The target is a thioesterase domain-containing protein from unclassified Veillonella.

Target sequence: MEHRTLLEYFQEHTSSHPFEVLHHVTLKNMSPGHVELDFHSEEQLHSNPRGDVYGGVHLSLSDYLMGLACITLGKQVTTAQINGNFVKSLPKNARIRGVSNVEHKGQSTMVTSCRLYNDMGELVYMGSGTFMVLDDLVLPELPWSLLDEE

Starting minibinder: SDDPADEYDMNGLIAAIREALQQDLLPKYRAKLEALLETAERTPPDQPMAAMVLRFIYRAILERNRKAQAAS

Co-folded model of the target and the binder:
């Protein structure tokens, strides 16, 4: 099997998962078709000249969240399309909670949703994405049952 | 480590699971970690997102073991 450096991995997912954004993400919860994360923006890294969080950050987080939701269902995917609405601005150094869900699992495509919230629980971004299924993950069934009680 | 690349590192996860199995674990959670190790060892190295999912499951098992030990 081919070994990949972090740079090679990042380059393969540049449109979806900028390396710099990933440094500020904490995965909070995952289950089949569902992902939650926290992100903390840094003014010097993530803000536009007005001091608000740059919209590219929202798009990067949503693509990451939605793609990972597909992965939790055992599929290798690539982004075909994402849409988003910037509902409320985020001031510098904002904390964000993100949530994604697989809404439809098809054989060739998966439809997903994403919502981002500020630290007051207000919606700041919502969107959707379509991911093309490239293959099943080449491994035994993802072992979600290990988290079952009993 | 704070390096986000660790989340994608299957070999690092395998090593972490093996180290955890050297600790005192409740039998239920030892069995779960042994099963997770087998899955991780059979996973091709070119699936870094699978590594991330398996690492989440690893941390959840350890947290549950820790809570169960504290409650006993």
């Amino acid at each position: 099997m081919e070994h990949r450096t972090l740079l090679e991995y990042f380059q393969e997912h540049t449109s979806s998962h900028p390396f710099e954004v990933l440094h500020h993400v904490t995965l909070k919860n995952m289950s089949p078709g569902h992902v939650e994360l926290d992100f903390h923006s840094e003014e010097q890294l993530h803000s536009n000249p007005r001091g608000d969080v740059y919209g590219g950050v929202h798009l990067s987080l949503s693509d990451y969240l939605m793609g990972l939701a597909c992965i939790t269902l055992g599929k290798q995917v690539t982004t075909a399309q994402i849409n988003g609405n910037f509902v409320k601005s985020l001031p510098k150094n904002a904390r964000i909670r993100g949530v994604s869900n697989v809404e439809h699992k098809g054989q060739s495509t998966m439809v997903t949703s994403c919502r981002l919230y500020n630290d007051m629980g207000e919606l700041v971004y919502m969107g959707s994405g379509t991911f093309m299924v490239l293959d099943d993950l080449v491994l035994p069934e993802l072992p979600w049952s290990l988290l079952d009680e009993e | 480590s704070d390096d986000p690349a660790d989340e994608y590192d299957m070999n690092g996860l395998i090593a972490a699971i093996r180290e955890a199995l050297q600790q005192d674990l409740l039998p239920k959670y030892r069995a779960k970690l042994e099963a997770l190790l087998e899955t991780a060892e059979r996973t091709p190295p070119d699936q870094p997102m699978a590594a991330m999912v398996l690492r989440f499951i690893y941390r959840a098992i350890l947290e549950r073991n820790r809570k169960a030990q504290a409650a006993s």

All structures and outcomes here are computed predictions, and none has been checked by experiment.

## Round 1

Q: Does Leu36Pro + Thr43Ser strengthen the binder's hold on the target?

A: No, predicted binding gets weaker, and the starting design stays. The binder's Leu36, in helix 3, rests against target Leu146, while its loop residue Thr43 only grazes target Leu139. The variant cannot be placed reliably. Proline tends to break helices, so it is the likelier culprit.

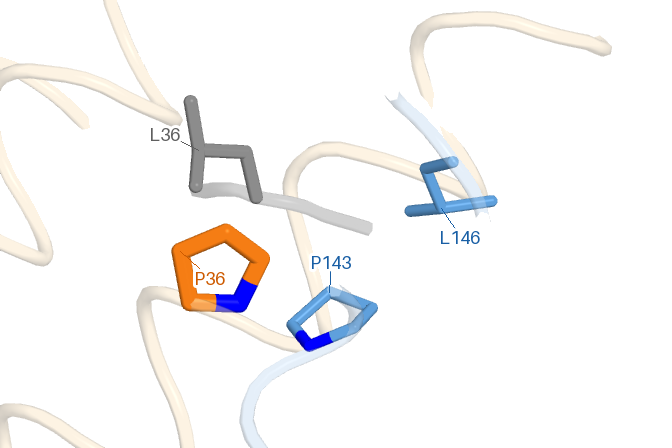
Leu36Pro near target Pro143 and Leu146, with the old side chain gray, the new one orange and target residues blue. The close-ups each come from a single predicted structure, whose polar contacts are dashed; a bond that most other predictions lack is treated as absent in the text.

## Round 2

Q: Does Gln47Gly + Phe56Gly bring about stronger binding than the starting design?

A: No, modelled binding weakens. The binder's loop residue Gln47 meets target Leu137, and its Phe56, in helix 4, lies against target Asn29, Met30 and Trp144. Glycine offers no side chain to fill either space, which may be why no dependable complex emerges.

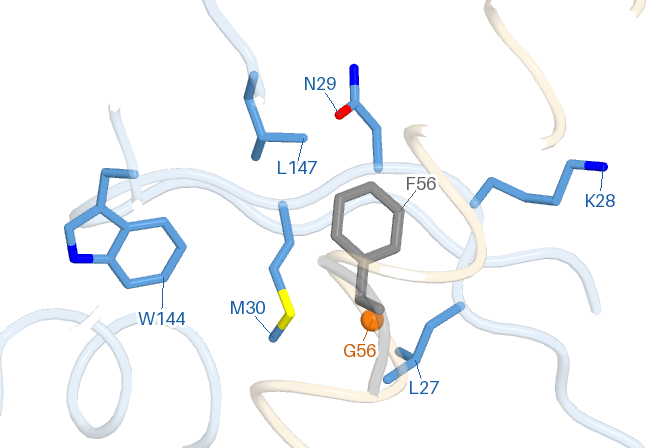
Phe56Gly among target Leu27, Met30, Trp144 and Leu147.

## Round 3

Q: With Tyr29Phe + Thr43Val + Ala60Ile, does binding drop?

A: No, it is predicted to climb, and all three replacements carry forward. Neither Phe29 nor Val43 of the binder keeps a lasting hold on the target. In helix 4, Ile60 meets target Leu147 as alanine did, while binder Arg64 stops leaning on that leucine. Isoleucine's larger nonpolar surface may help, though its effect is not isolated.

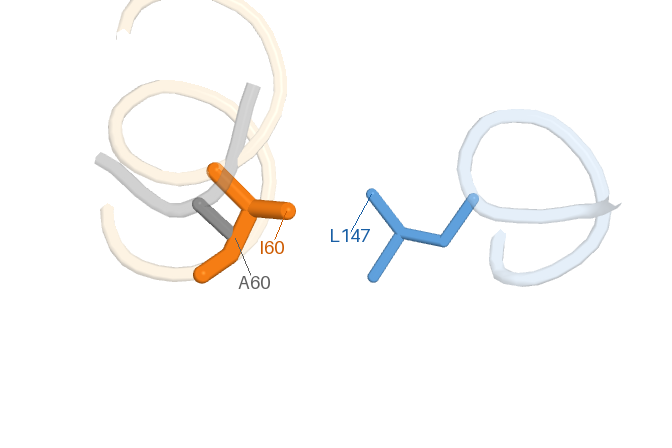
Ala60Ile beside target Leu147.

## Round 4

Q: Would Lys32Leu + Leu54Ile make the binder better?

A: Probably not; it looks far worse, with no credible placement. The binder's Lys32, in helix 3, hydrogen-bonds to the backbone of target Leu146, which a leucine side chain cannot do. Isoleucine at binder position 54 also changes the shape offered to target Pro143. Either could matter.

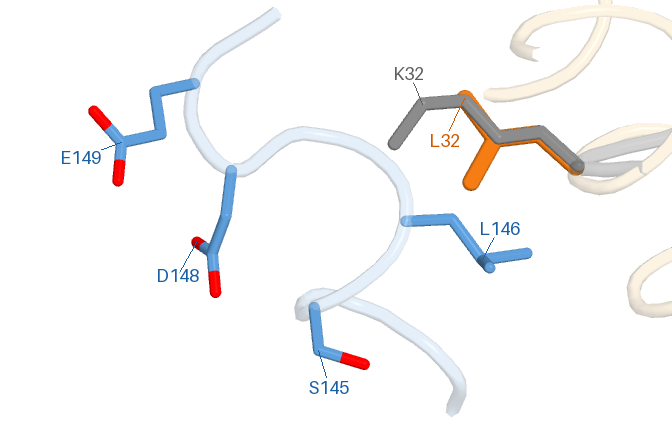
Lys32Leu near target Leu146 and Asp148, with the variant overlaid on the earlier pose.

## Round 5

Q: Does Tyr8Arg + Ile57Met tighten the binder's grip?

A: Yes, it strengthens predicted binding, giving a new best design so far. In binder helix 1, Tyr8 touches target Phe19 and Leu22, whereas arginine finds no regular partner. In helix 4, Met57 keeps isoleucine's contacts with target Pro143, Trp144 and Leu147.

The binder also repositions: its Glu7, Val43 and Met49 gain target His17, Pro140 and Leu137 respectively, while its Pro4, Gln47 and Met52 lose His23, Leu137 and Tyr64. Flexible methionine may suit this arrangement, but releasing the tyrosine could matter too.

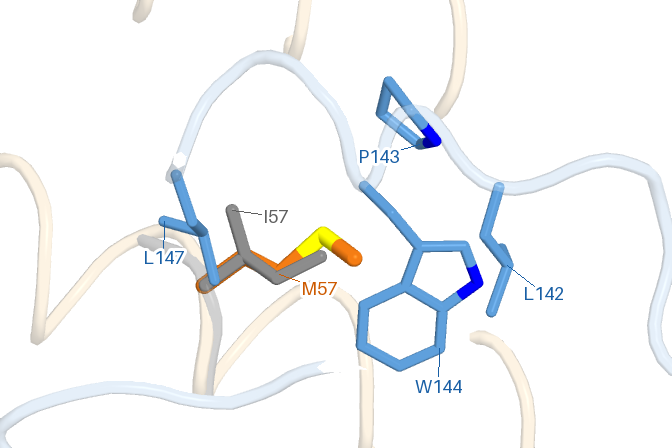
Ile57Met near target Pro143, Trp144 and Leu147, with the old binder overlaid on the new pose.

## Round 6

Q: Does Asp3Ser + Glu7Met give stronger binding than the best design so far?

A: No, computed binding weakens. Binder position 3 has no stable partner either way. Methionine removes a possible repulsion between binder Glu7 and target Glu20, but also loses the contact with target His17, which may outweigh that relief.

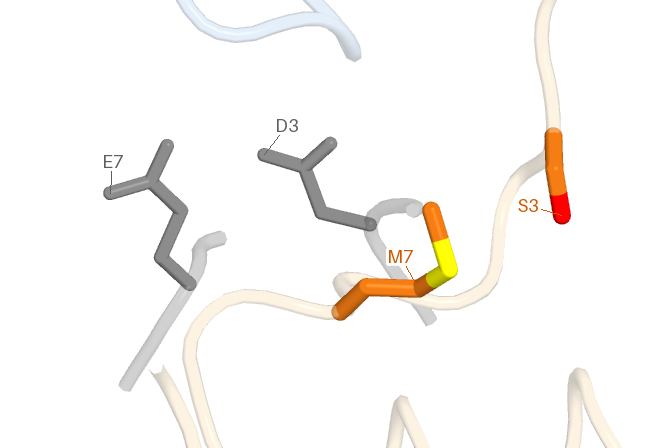
Glu7Met and Asp3Ser, with the old binder overlaid on the new pose and no target residue near enough to draw.

## Round 7

Q: Judge Ala5Ser + Lys28Arg + Ile61Leu: does binding drop?

A: No, it holds about steady in the prediction, so the replacements are not kept. Binder position 5 trades a faint touch on target Glu12 for faint ones on His13 and Ser16. Binder Arg28 loses lysine's marginal contact with target Glu150, and binder Glu7 leaves target His17. In helix 4, Leu61 meets target Leu147 as isoleucine does, suggesting that either side chain serves.

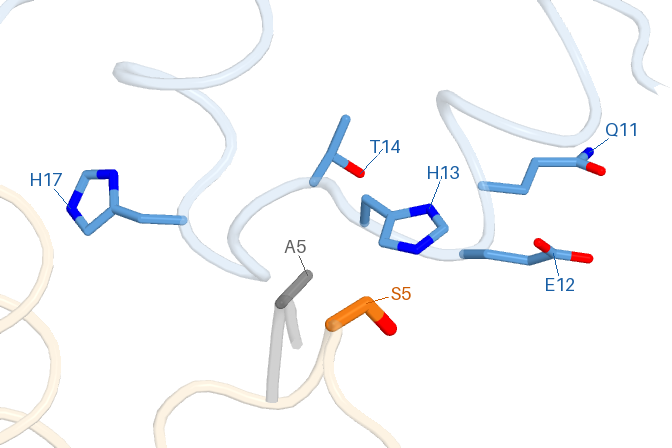
Ala5Ser near target Glu12, His13 and His17.

## Round 8

Q: Would Phe56Trp + Ile60Leu improve the binder?

A: Probably not; it looks much worse. The binder's Phe56 now sits against target Leu27, Met30 and Leu68. Tryptophan keeps the first two but exchanges Leu68 for Glu20 and Leu37. Binder Ile60 spans target Leu27, Lys28, Asn29 and Leu147, while leucine retains only the two leucines. The binder moves, losing contacts with target Thr26 and Pro140, perhaps because the larger ring needs more room.

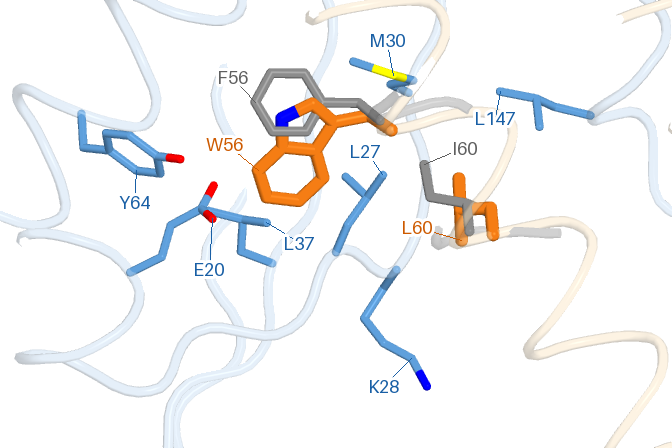
Phe56Trp and Ile60Leu among target Glu20, Leu27, Met30, Leu37 and Leu147.

## Round 9

Q: Does Ala35Gly + Arg64His strengthen the hold on the target?

A: No, predicted binding gets far weaker, and the binder's position becomes uncertain. Its Arg64, in helix 4, hydrogen-bonds to target Asn29 and the backbones of Lys28 and Leu147, and forms a salt bridge with Glu149. Shorter, mostly neutral histidine is unlikely to sustain that network. Glycine also removes the methyl group that binder Ala35 sets against target Leu146.

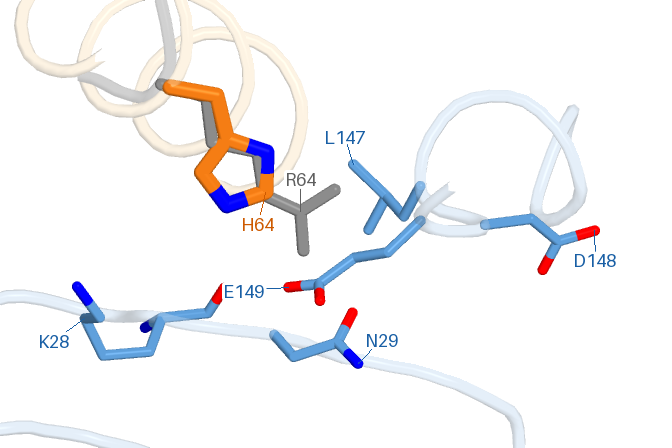
Arg64His near target Lys28, Asn29, Leu147 and Glu149, with the variant overlaid on the earlier pose.

## Round 10

Q: Does Ala35Gly + Ile60Glu bind more strongly than the best design so far?

A: No, modelled binding weakens sharply. Binder Gly35 only brushes target Leu146, and binder Glu60 keeps Leu147 but loses the target strand from Leu27 to Asn29 as the binder resettles. A charge probably suits this partly nonpolar site poorly. Glycine, which destabilizes helices and also features in round 9, may share responsibility.

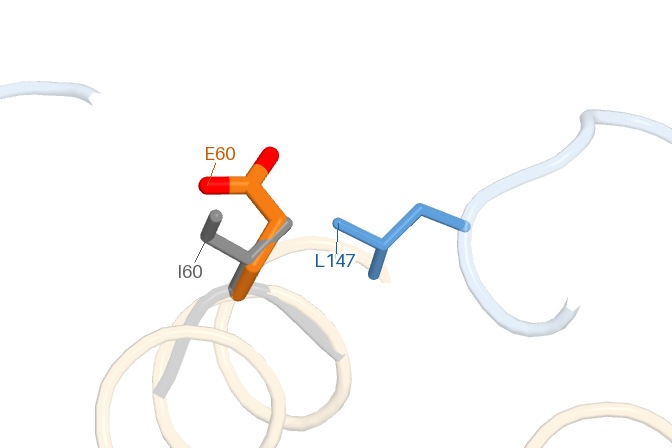
Ile60Glu beside target Leu147, with the old binder overlaid on the new pose.

## Round 11

Q: With Lys32Met + Gln47Asn + Met57Gly + Ile61Thr, does binding drop?

A: Yes, it is predicted to drop steeply, with no trustworthy complex. Binder Met32 cannot make lysine's hydrogen bond to target Leu146. Binder Gly57 and Thr61 strip away nonpolar surface that covers target Pro143, Trp144 and Leu147. Binder Gln47 only skims target Val138 and Pro140, so its replacement probably matters least.

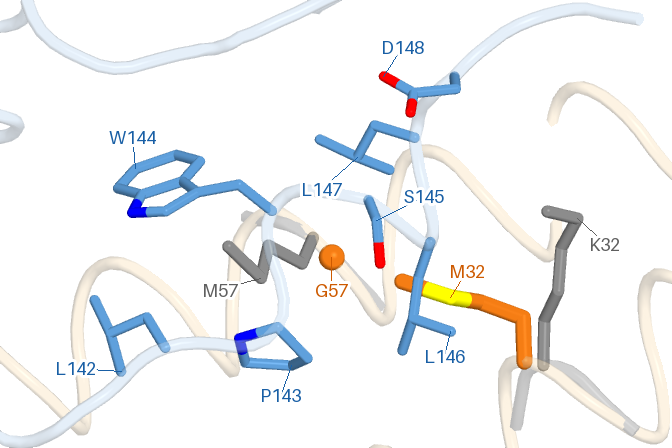
Lys32Met and Met57Gly along target Leu142 to Asp148, with the variant overlaid on the earlier pose.

## Round 12

Q: Would Leu36Phe + Ile60Tyr make a better binder?

A: Probably not; it looks far worse, and no convincing fit appears. The binder's Leu36 meets target Leu146, and its Ile60 sits between the target strand and Leu147. Rigid aromatic rings may be too bulky for one or both spaces.

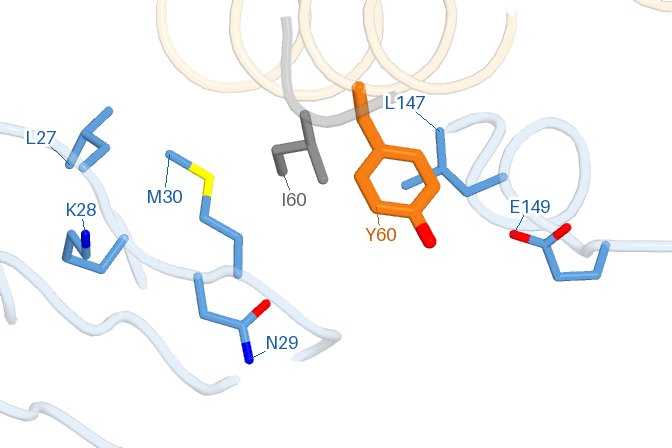
Ile60Tyr among target Leu27 to Met30, Leu147 and Glu149.

## Round 13

Q: Does Thr39Ile + Ala50Ser + Ile60Lys strengthen the binder's hold?

A: No, computed binding gets weaker. In binder helix 3, Ile39 adds target Leu139 to threonine's contact with Pro143. However, the binder shifts, and its Ser50, in helix 4, gives up target Pro140 for a glancing touch on Leu137. Binder Lys60 keeps only target Leu147, as glutamate did, suggesting that neither charge substitutes for isoleucine.

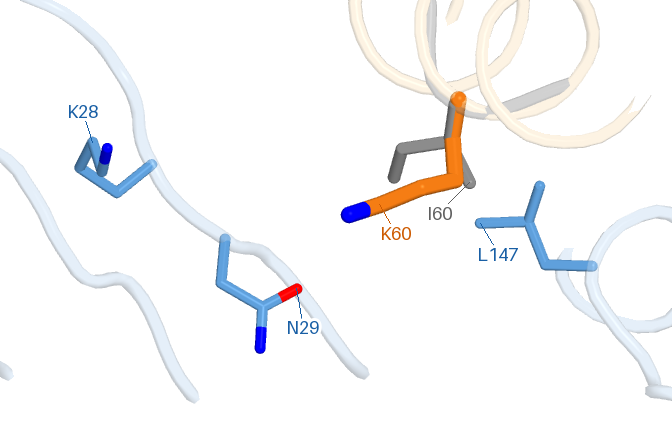
Ile60Lys near target Lys28, Asn29 and Leu147, with the old binder overlaid on the new pose.

## Round 14

Q: Does Asn11Pro + Met49Gln + Ala50Met yield stronger binding than the best design so far?

A: No, predicted binding weakens greatly. In helix 4, the binder's Met49 bridges target Ile71 and Leu137, but polar glutamine keeps only Ile71. Binder Met50 reaches target Leu137 and Leu142 instead of Pro140, and its length may explain why the binder moves. Binder position 11 has no lasting target contact, though proline could disturb helix 2.

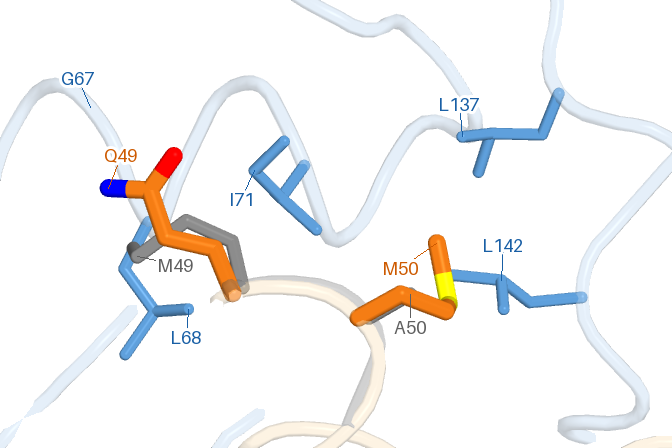
Met49Gln and Ala50Met near target Ile71, Leu137 and Leu142, with the old binder overlaid on the new pose.

## Round 15

Q: Judge Lys28Ser + Ala50Val + Phe56Ile + Glu63Phe: does binding drop?

A: Yes, it drops in the model. Binder Ile56 keeps phenylalanine's three partners, binder Val50 adds target Leu139, and binder Phe63 adds target Lys28 to Thr26. Binder Ser28 forfeits only a faint touch on target Glu150. Elsewhere, contacts of the binder's Glu7, Val43 and Val53 with target His17, Pro140 and Leu142 lapse. These mixed changes do not clearly explain the decline.

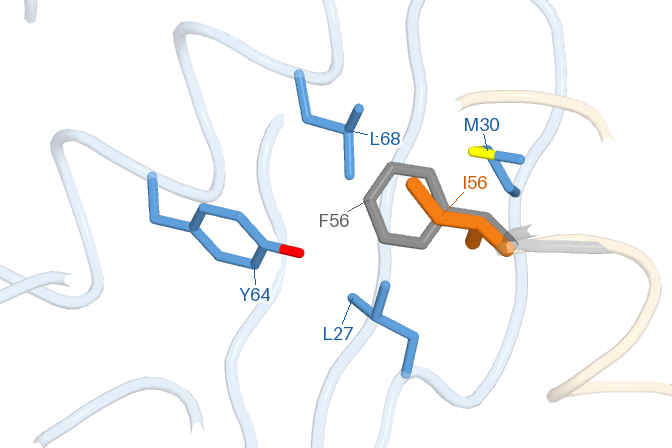
Phe56Ile among target Leu27, Met30, Tyr64 and Leu68.

## Round 16

Q: Would Leu36Trp + Gln47Phe + Val53Gln improve the binder?

A: Probably not; it looks much worse, and its placement is unreliable. The binder's Val53, in helix 4, nestles among target Ile71, Leu142 and Trp144, an oily setting likely to disfavor glutamine's amide. Binder Trp36 may crowd target Leu146, while binder Phe47 replaces a residue with only marginal contacts.

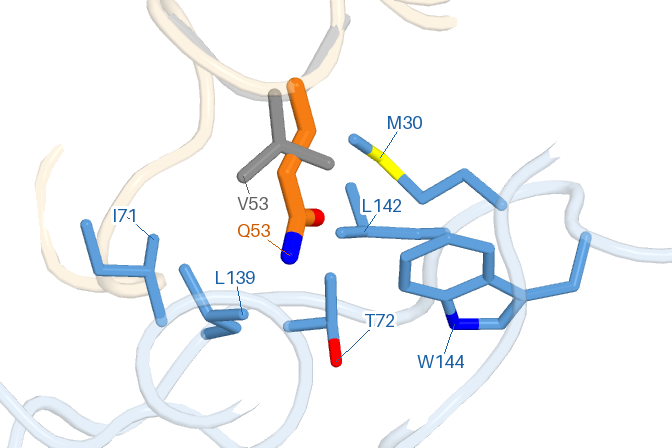
Val53Gln among target Ile71, Leu142 and Trp144, with the variant overlaid on the earlier pose.

## Round 17

Q: Does Leu13Thr + Phe29Tyr + Thr39Phe + Ala50Thr tighten the binder's grip?

A: Yes, it strengthens predicted binding, and this becomes the best design so far. Where binder Thr39 reaches only target Pro143, phenylalanine lies along Pro140, Glu141, Leu142 and Pro143. Aromatic rings pair well with proline, making this a plausible but unisolated source of the gain.

Binder Thr50 retains target Pro140, and binder positions 13 and 29 remain without stable partners. The binder's Glu63 gains a salt bridge with target Lys28, although its Glu7, Val43 and Leu54 lose contacts.

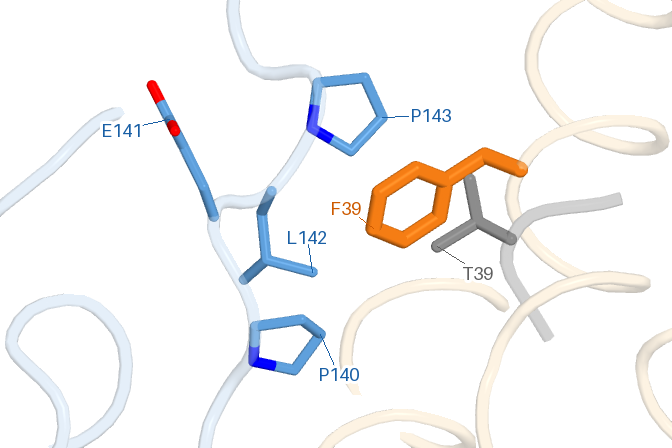
Thr39Phe along target Pro140, Glu141, Leu142 and Pro143.

## Round 18

Q: Does Lys32Arg + Ala35Glu + Leu36Gln produce stronger binding than the best design so far?

A: No, modelled binding weakens severely, leaving no well-defined complex. All three binder positions face target Leu146. Glutamate and glutamine put polar groups where alanine and leucine cover its side chain, probably a poor match. Arginine keeps lysine's charge but may not reproduce its hydrogen bond to the target backbone.

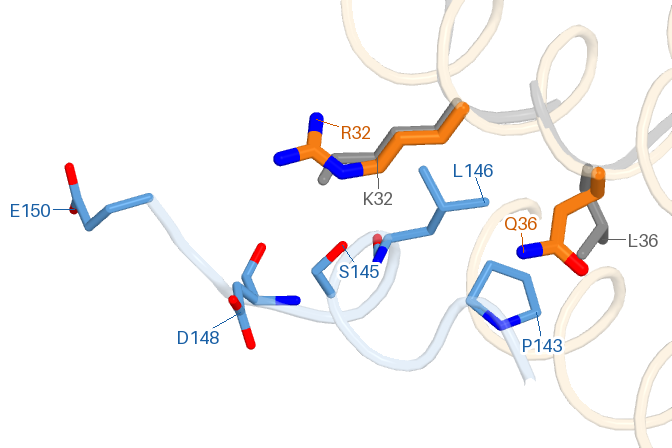
Lys32Arg and Leu36Gln near target Pro143, Leu146 and Asp148, with the variant overlaid on the earlier pose.

## Round 19

Q: With Val53Ile + Phe56Leu, does binding drop?

A: No, it is predicted to climb, and both replacements are kept. Binder Ile53, one carbon larger than valine, adds target Leu139 to Leu142 and Trp144. Binder Leu56 keeps target Leu27, Met30 and Leu68. The binder's Leu54 regains target Pro143, while its Glu63 loses the salt bridge. Isoleucine at 56 had the same partners in a poorer design, so the gain may lie in leucine's shape, the fuller fit at 53, or both.

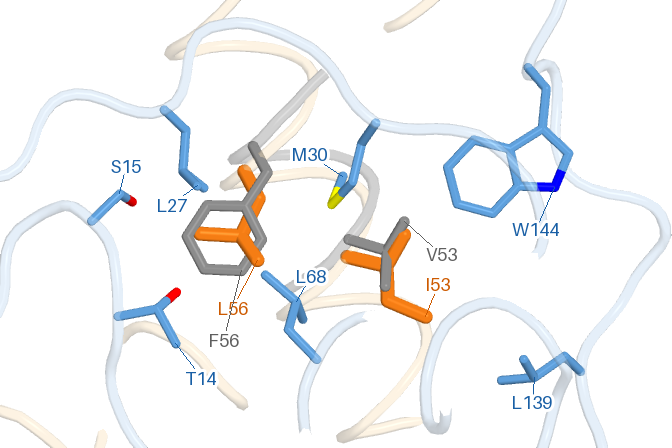
Phe56Leu and Val53Ile near target Leu27, Met30, Leu68, Leu139 and Trp144.

## What this target wants

The round 19 design is the overall best, predicted to be far better than the start, with a confidently modelled interface. It carries Tyr8Arg + Leu13Thr + Thr39Phe + Thr43Val + Ala50Thr + Val53Ile + Phe56Leu + Ile57Met + Ala60Ile.

Final sequence: SDDPADERDMNGTIAAIREALQQDLLPKYRAKLEALLEFAERVPPDQPMTAMILRLMYRIILERNRKAQAAS

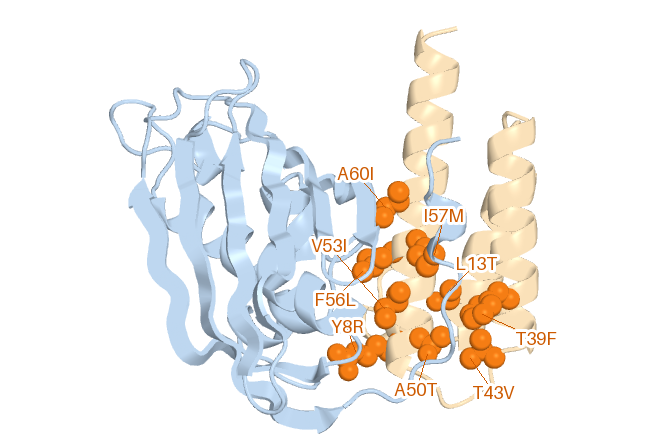
The final complex, with the target pale blue, the binder pale orange and side chains that differ from the start as orange spheres.

The predictions favor a largely nonpolar face on binder helices 3 and 4, gripping the target's C-terminal segment and the strand around Leu27. Since replacements always come in groups, individual preferences are inferences.

On binder helix 3, they favor small Ala35 and aliphatic Leu36 against target Leu146, and aromatic Phe39 along target Pro140 to Pro143. On helix 4, they favor medium-sized nonpolar residues: Met49 against target Ile71 and Leu137, Ile53, Leu54 and Met57 around target Pro143 and Trp144, Leu56 against target Leu27, Met30 and Leu68, and Ile60 between the strand and target Leu147. Binder position 61 appears to accept isoleucine or leucine, and compact Thr50 fits beside target Pro140.

Two positive binder residues anchor the edges: Lys32 hydrogen-bonds to the backbones of target Leu146 and Asp148, and Arg64 links the strand to target Leu147 and Glu149. The predictions favor keeping both, and avoiding glycine or proline in the contacting helices, large rings at binder positions 36 and 60, tryptophan at 56, and polar or charged side chains at 35, 36, 49, 53 and 60.